The target was a TF-B3 domain-containing protein from Solanum.

Target sequence: MTTHSAHVQGHQMIKKTVTQFERSTKLLVLPFAIALEYVFRHLMKEMVQLVEKGNILCVQLWDVTDDNNHKNYENTYVVKMEPCEDYAIYCDDLFENCELSYGDEIEIYWDSNTNNFKFKLIN

Starting minibinder sequence: MSKKEKKAQKRIKKLKLVYAIAKIIEKIKENGGEPSEDQLKLVKELLDLIMGDDDDDGITVDEAYDILEKILPDYKDLVKEVRKKVKKQ

Modelled complex:
């Protein structure tokens, strides 16, 4: 498993390394336990139910890698991945714009104050 | 539903299929199976076909699983099990 989590003051951050599968599909895969604890418990019940039923949830993602140049992605989708009840974030433009590659380390969290994802490329 | 959201749903449907096939391969390996190099190459070609251009590439979910069962005949029961589970969704 390439995903692990660290607790940071005020935000629960997902730390993960981009896999070859994720690069190829432009998905960021969240194992069930990580999605539940670090994303879904911060979402409205209706949003969680929508994703659990197999529908897509459209949200915003902010790339905050560069403190002086934040980038917004309004068409970011949260989806359920079968058969394993994993979840994923699909943001096609993020992979292209950041040139994310296999082995890159990233941090992702849900910001409850702004109701969007925050993303940071570490390497 | 907007045009952009409909396009994303079509793409996501393909990604769900690709993910399910990848999980079948993982499960085979976890169970001690060893698909041949040729079989894995054919699986990769199938995945590339699924993820190809969206301009009516034509492969359906059922066609993809039919092909996968032919590529992996020794694991046909596992493929059918996953196929059934995903179809119930």
């Amino acid at each position: 498993m390439t995903t692990h989590s660290a607790h940071v003051q005020g935000h629960q951050m997902i730390k993960k390394t981009v896999t070859q599968f994720e690069r190829s599909t432009k998905l960021l895969v969240l194992p069930f336990a990580i999605a539940l604890e670090y994303v879904f418990r911060h979402l409205m019940k209706e949003m969680v139910q929508l994703v659990e039923k197999g529908n897509i949830l459209c949200v915003q993602l902010w790339d905050v890698t560069d403190d002086n140049n934040h980038k917004n992605y309004e068409n970011t989708y949260v989806v359920k991945m079968e058969p394993c009840e994993d979840y994923a974030i699909y943001c096609d433009d993020l992979f292209e714009n950041c040139e994310l590659s296999y082995g890159d380390e990233i941090e992702i969290y849900w910001d409850s104050n702004t109701n969007n994802f925050k993303f940071k490329l570490i390497n | 539903m907007s045009k952009k959201e409909k396009k994303a749903q079509k793409r996501i449907k393909k990604l769900k299929l690709v993910y399910a096939i990848a999980k079948i391969i993982e499960k085979i390996k976890e169970n001690g199976g060893e698909p041949s190099e040729d079989q894995l190459k054919l699986v990769k070609e199938l995945l590339d076909l699924i993820m190809g251009d969206d301009d009516d590439d034509g492969i359906t979910v059922d066609e993809a699983y039919d092909i996968l069962e032919k590529i992996l005949p020794d694991y046909k029961d596992l493929v059918k099990e996953v196929r059934k589970k995903v179809k119930k969704q």

All structures and binding effects described here were predicted computationally, and none was measured.

Following Q9Y/R11I/Y19H, predicted binding was greatly reduced relative to the starting design, which served as the initial reference. In that design, Q9 and R11 on the binder's first helix lay against target I56 and Y90, respectively. Binder Y19 sat among target F21, V29, M81, E82 and D86 and hydrogen-bonded to D86. The variant could not be placed reliably on the target, so its contacts offered no explanation.

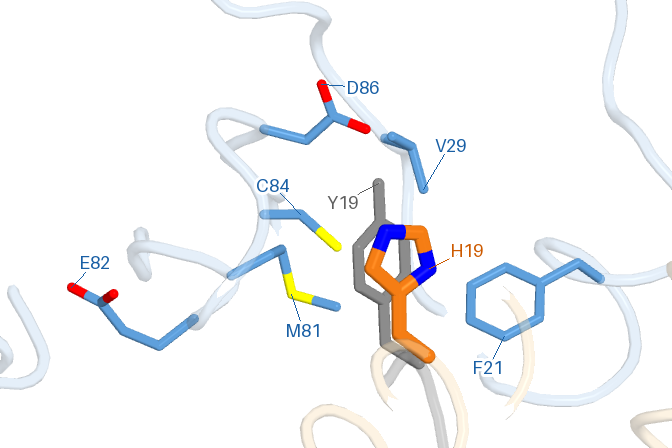
Y19H beside target F21, V29, M81 and D86, with the old side chain in gray, the new one in orange and target residues in blue. The close-ups each come from a single predicted structure, whose polar contacts are dashed; the text follows the consensus of the predictions, so the two can differ.

Against the reference, L15I/A20K/K23S was predicted to lose heavily on binding. In helix 1, I15 kept the leucine's contacts with target T25 and L27 but not Y90, K20 met target P83, and S23 no longer reached target P83 or C84. The binder also shifted, and its Y19 lost the hydrogen bond to target D86. The penalty may therefore have reflected poorer seating of the whole helix.

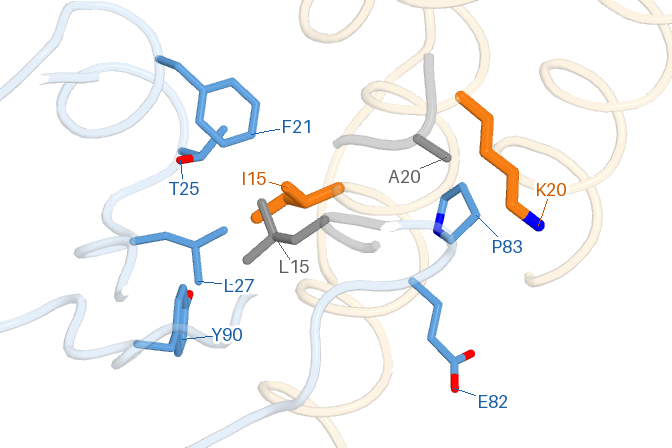
L15I and A20K, with target T25, L27, P83 and Y90.

The K44Q/I71S variant outperformed the reference in predicted binding and replaced it. Position 44, in helix 2, made no persistent contact in either form. In helix 3, S71 rested against target F21, which the isoleucine had not engaged, while binder I67 gained target T25 and binder P73 gained target Q20. Binder K16 moved its hydrogen bond from the backbone of target G54 to that of K80. A smaller residue at 71 may have let helix 3 settle closer, although neither mutation was tested alone.

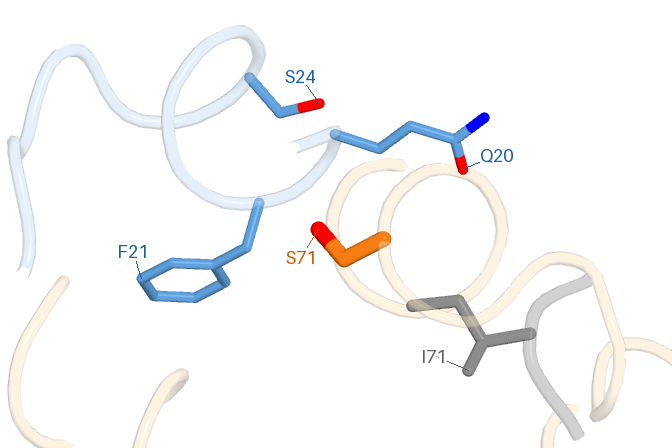
I71S near target Q20, F21 and S24, with the old binder superimposed on the new pose.

The computed effect of E5Q/Q9K on binding was neutral, and the pair was not retained. Binder E5 had only grazed target N75 and Y77, whereas Q5 hydrogen-bonded to N75. Binder K9 lay against target I56 as the glutamine had, suggesting that the aliphatic stem of either side chain could serve there.

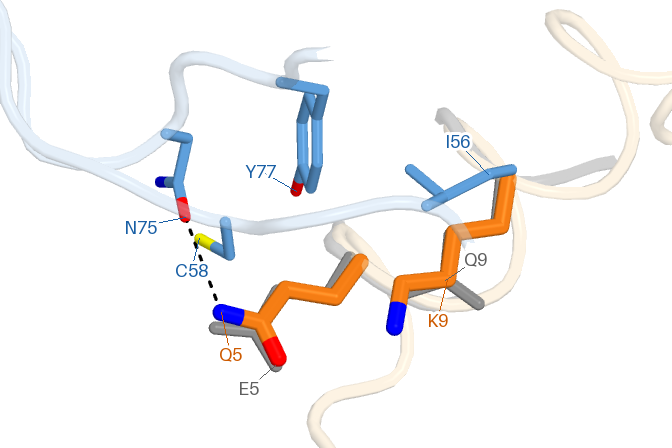
E5Q and Q9K, with target I56, N75 and Y77.

Taken as a pair, Y19R/I67T appeared to disfavor binding in the model. Binder R19 formed a salt bridge with target D86 but gave up the tyrosine's packing against V29, M81 and C84. In helix 3, I67 had spanned target F21, S24 and T25, while T67 reached only S24. The new charge pair apparently did not compensate for the lost nonpolar contact.

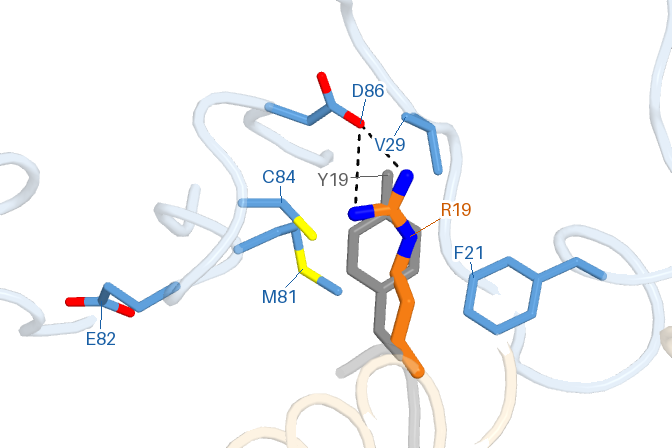
Y19R, with target F21, V29, M81, C84 and D86.

When Y19P/P73E was evaluated, the result was a much looser predicted binder than the reference. Of the tyrosine's partners, P19 retained only target F21, and binder E73, in a loop, lost the proline's contact with target Q20. Proline lacks a backbone amide hydrogen, so at position 19 it may have disturbed helix 1 as well as removing the aromatic ring.

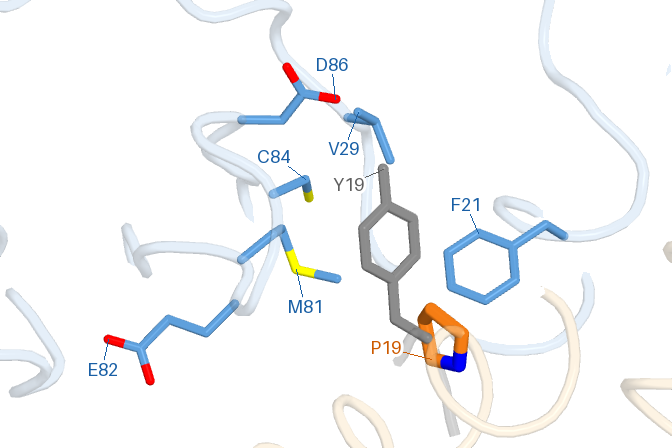
Y19P, with target F21, V29, M81 and D86.

Following A8Q/A64V/L72Y, predicted binding was enhanced, and this variant became the reference. Binder A8 had simply touched target Y77, whereas Q8 both packed against it and hydrogen-bonded to it. Nearby, binder Q9 gained target Y77 and binder K13 gained target I56. Positions 64 and 72 had no lasting target contact before or after. Glutamine thus offered the most visible explanation, but indirect effects of the other mutations could not be excluded.

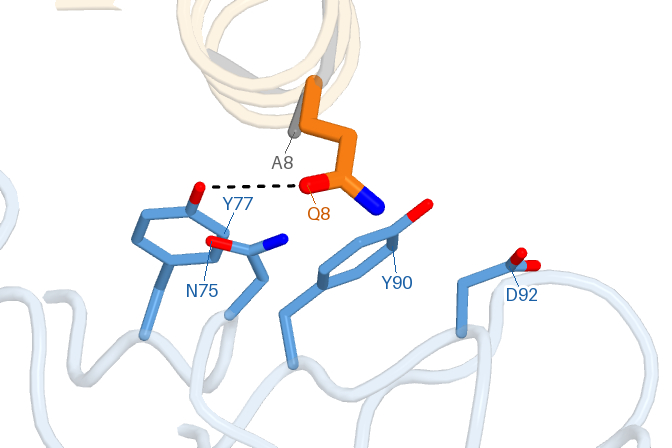
A8Q, with target N75, Y77, Y90 and D92.

Against the new reference, Y19T/I67L lost by a wide margin in computed binding. Binder T19 touched target F21 and M81 but fell short of V29, C84 and D86, and binder L67 kept target S24 while losing F21 and T25. Since leucine is about as hydrophobic as isoleucine, the altered packing at 67 suggested that side-chain shape mattered there.

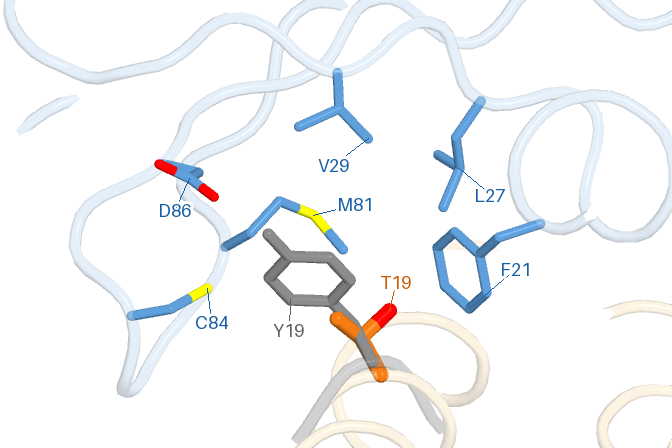
Y19T, with target F21, V29, M81, C84 and D86.

The E5K/K70R variant matched the reference in predicted binding and was not carried forward. Binder K5 came to rest on target N75, while R70 in helix 3 only skimmed target Q20 and S24, where the lysine had packed against Q20. Tolerance of a charge reversal suggested that position 5 was not part of an important electrostatic interaction.

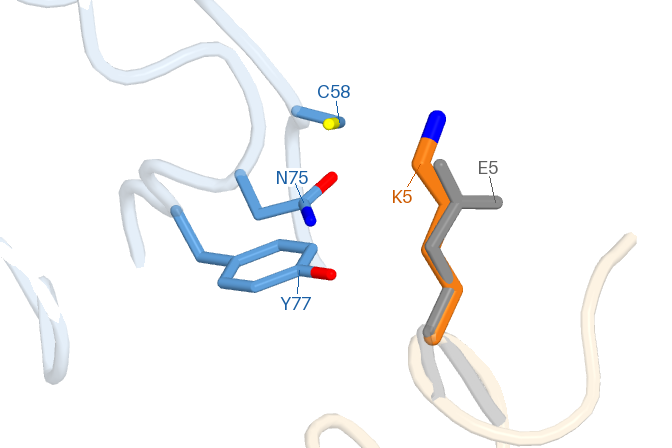
E5K, with target C58, N75 and Y77.

The modelled effect of L15E/K70Q was strongly unfavorable for binding. Binder L15 had contacted target T25 and Y90, but E15 kept only T25. Binder Q70 made only glancing contact with target Q20 and S24, and binder I67 lost target T25. Because a similar loosening at 70 had been tolerated with arginine, the likelier cause was a carboxylate in a site suited to a nonpolar side chain.

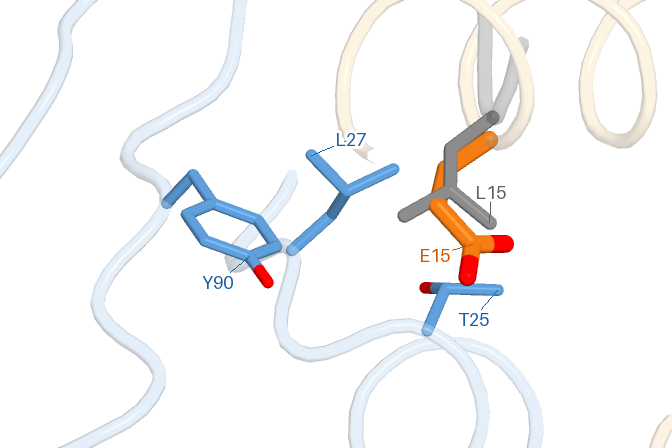
L15E, with target T25, L27 and Y90.

Taken together, Q8A/S71V appeared to weaken predicted binding. The return to alanine removed the hydrogen bond to target Y77, and the contacts of binder Q9 with target Y77 and binder K13 with target I56 also disappeared. Binder V71 touched target Q20 and F21, but binder I67 lost F21. The result was consistent with a preference for glutamine at 8, serine at 71, or both.

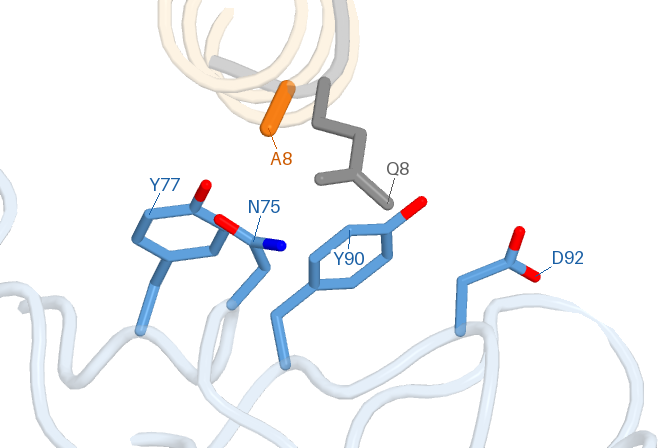
Q8A, with target N75, Y77 and Y90.

Evaluation of E5L/K23R gave a design expected to bind more loosely than the reference. Binder L5 settled against target Y77, while binder Q9 lost its contact with that ring. Binder R23 lay against target C84 just as the lysine had. These modest changes did not clearly explain the decline.

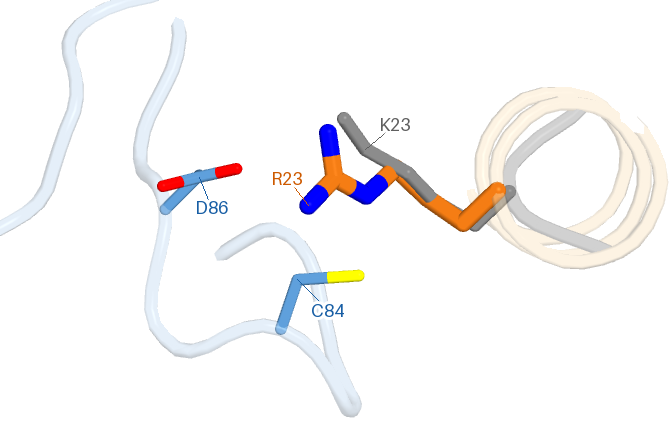
K23R, with target C84 and D86.

Following L15W/Y19I, computed binding fell sharply. No dependable bound arrangement emerged, leaving no new contacts to compare. Tryptophan may have been too bulky for the leucine's place beside target T25 and Y90, and isoleucine may have been unable to cover the broad patch occupied by binder Y19.

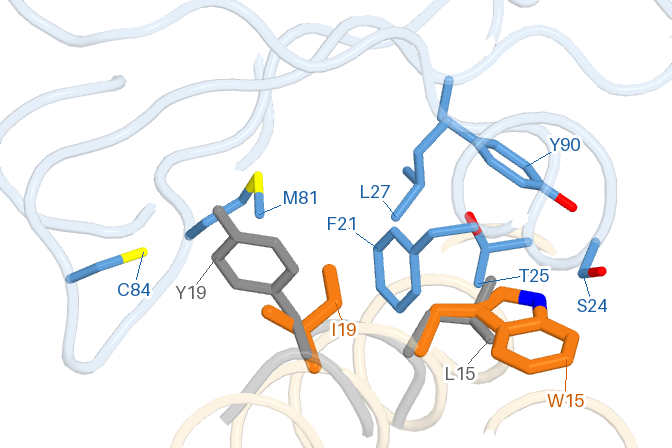
L15W and Y19I, with target F21, T25, M81 and Y90.

Against the reference, K16H/Y19F was predicted to tie on binding, and it was not adopted. Binder F19 preserved all the tyrosine's packing without its hydrogen bond to target D86. Binder H16 exchanged the lysine's bond to the backbone of target K80 for one to that of E82, and also lay against M81 and E82. The ring at 19 therefore seemed to matter more than its hydroxyl, although H16 may have compensated. Binder Q8 also lost its hold on target Y77, so that interaction was apparently dispensable in this setting.

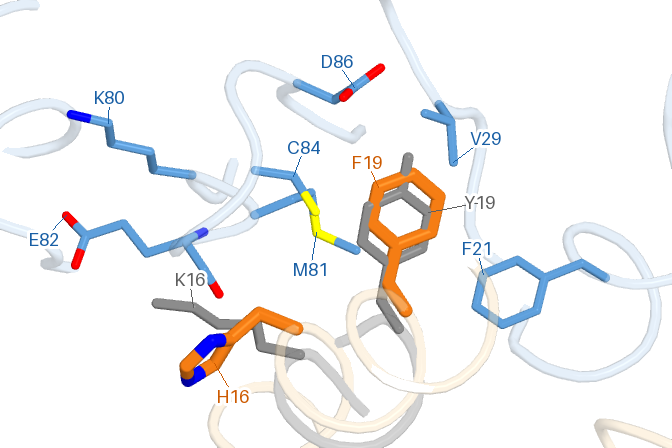
K16H and Y19F, with target F21, K80, M81, E82 and D86.

The I12V/K70E variant stood level with the reference in modelled binding and did not replace it. The shorter V12 lost target Y77 but kept I56, V79 and Y90, which apparently preserved enough of the hydrophobic contact. Binder E70 hydrogen-bonded to target S24 in place of the lysine's packing against Q20, suggesting that no positive charge was needed at 70.

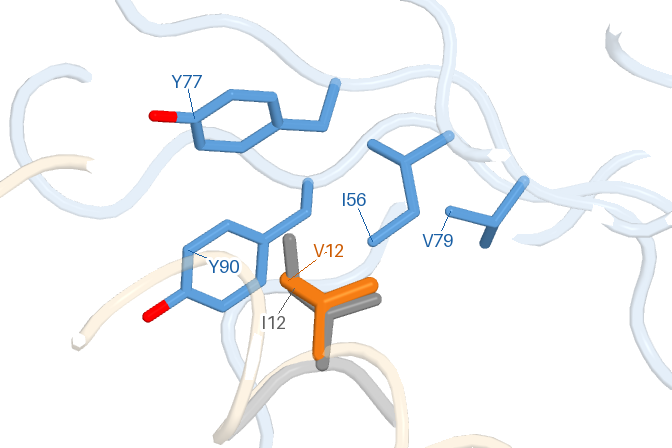
I12V, with target I56, Y77, V79 and Y90.

The predicted effect of V18L/I67Y on binding was highly unfavorable. Binder L18 packed against target F21, which the valine had only brushed, while Y67 retained target F21 and S24 but lost T25. Along helix 1, Q9 and K13 lost target Y77 and I56, respectively, and the K16 hydrogen bond returned to the backbone of target G54. Enlarging both side chains beside F21 may have crowded the interface and displaced the helix.

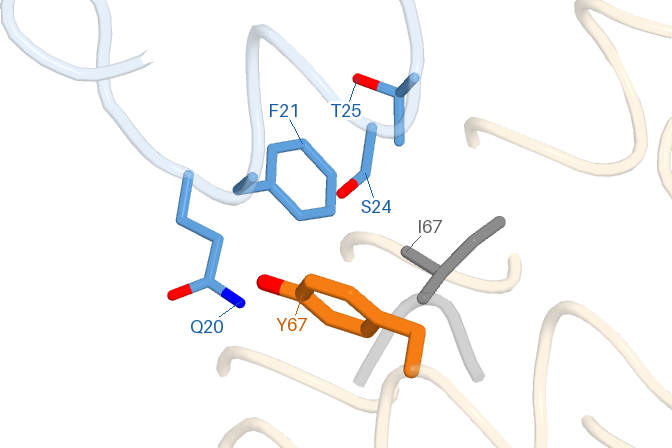
I67Y, with target Q20, F21, S24 and T25.

Considered as a pair, Q8I/V18I appeared to disfavor binding in the prediction. Binder I8 still lay against target Y77 but could not hydrogen-bond to it, and binder Q9 lost that residue. Binder I18, like the valine, scarcely reached target F21. The contacts thus pointed to position 8, without isolating it.

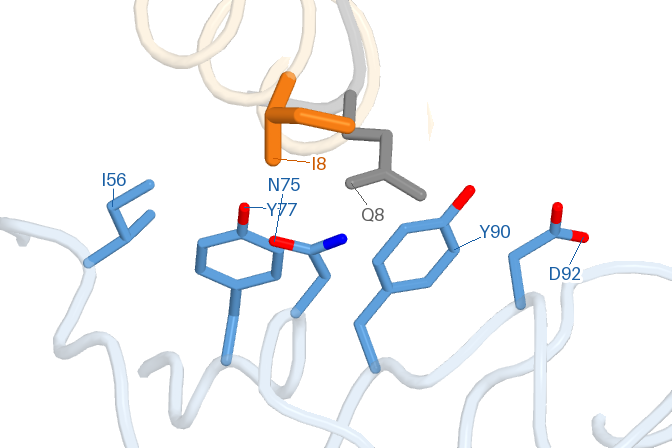
Q8I, with target I56, N75, Y77 and Y90.

With L15Q/S71Y, the resulting design was a weaker predicted binder than the reference. Binder Q15 stayed against target T25 and hydrogen-bonded to its backbone but, like isoleucine and glutamate before it, lost Y90. Binder Y71 kept target F21, while binder I67 lost target S24. Reduced nonpolar packing at 15 and added bulk at 71 were both plausible causes.

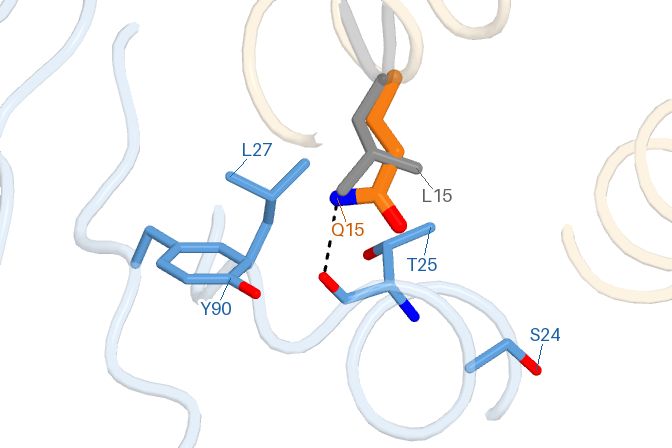
L15Q, with target S24, T25, L27 and Y90.

Following Q8R/I67N, modelled binding was greatly reduced. Binder R8 remained against target Y77 and traded the hydrogen bond for salt bridges with target D92 and D93, while binder N67 was left with only marginal contact to target F21, S24 and T25. As with Y19R/I67T, new charge pairs apparently failed to offset lost packing.

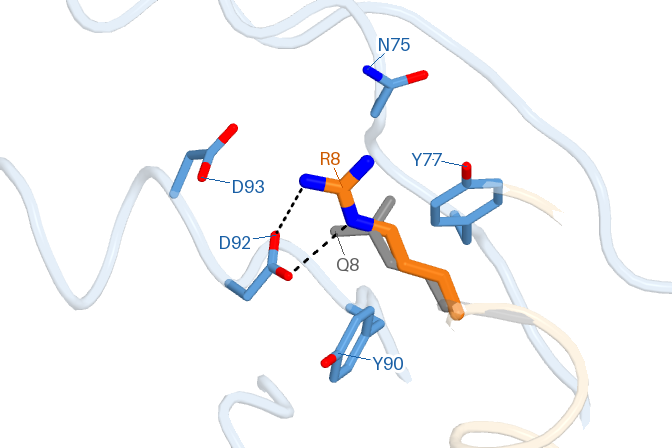
Q8R, with target Y77, D92 and D93.

The best design overall combined K44Q/I71S with A8Q/A64V/L72Y. It was predicted to bind far better than the starting design, and its interface was modelled with confidence.

Final sequence: MSKKEKKQQKRIKKLKLVYAIAKIIEKIKENGGEPSEDQLKLVQELLDLIMGDDDDDGITVDEVYDILEKSYPDYKDLVKEVRKKVKKQ

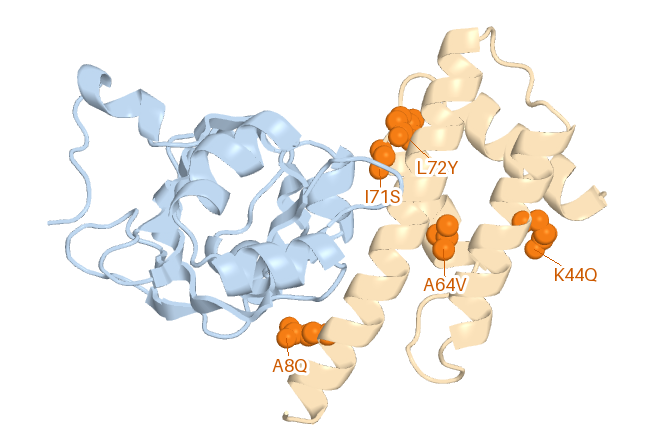
The final complex, with the target in pale blue, the binder in pale orange and side chains that differ from the start as orange spheres.

For this target, the predictions favored a binder whose first helix carried a largely hydrophobic interface. They preferred isoleucine or valine at 12 against target I56, V79 and Y90, leucine at 15 against target T25 and Y90, and tyrosine or phenylalanine at 19 across target F21, V29, M81, C84 and D86. Polar contacts flanked this core, linking binder K4 to target D93, binder Q8 to target Y77, and binder K16 to the backbone of target K80. On helix 3, the preferred residues were isoleucine at 67, spanning target F21, S24 and T25, and a small serine at 71 beside target F21. Binder positions 5, 9 and 70 accepted some polar or charged alternatives.

Because mutations were always made in combination, these preferences remained inferences. Within that limit, the predictions argued against removing the six-membered aromatic ring at 19, replacing binder L15 or I67 even with an isomer, adding bulk around target F21, and giving up close nonpolar packing in exchange for a salt bridge.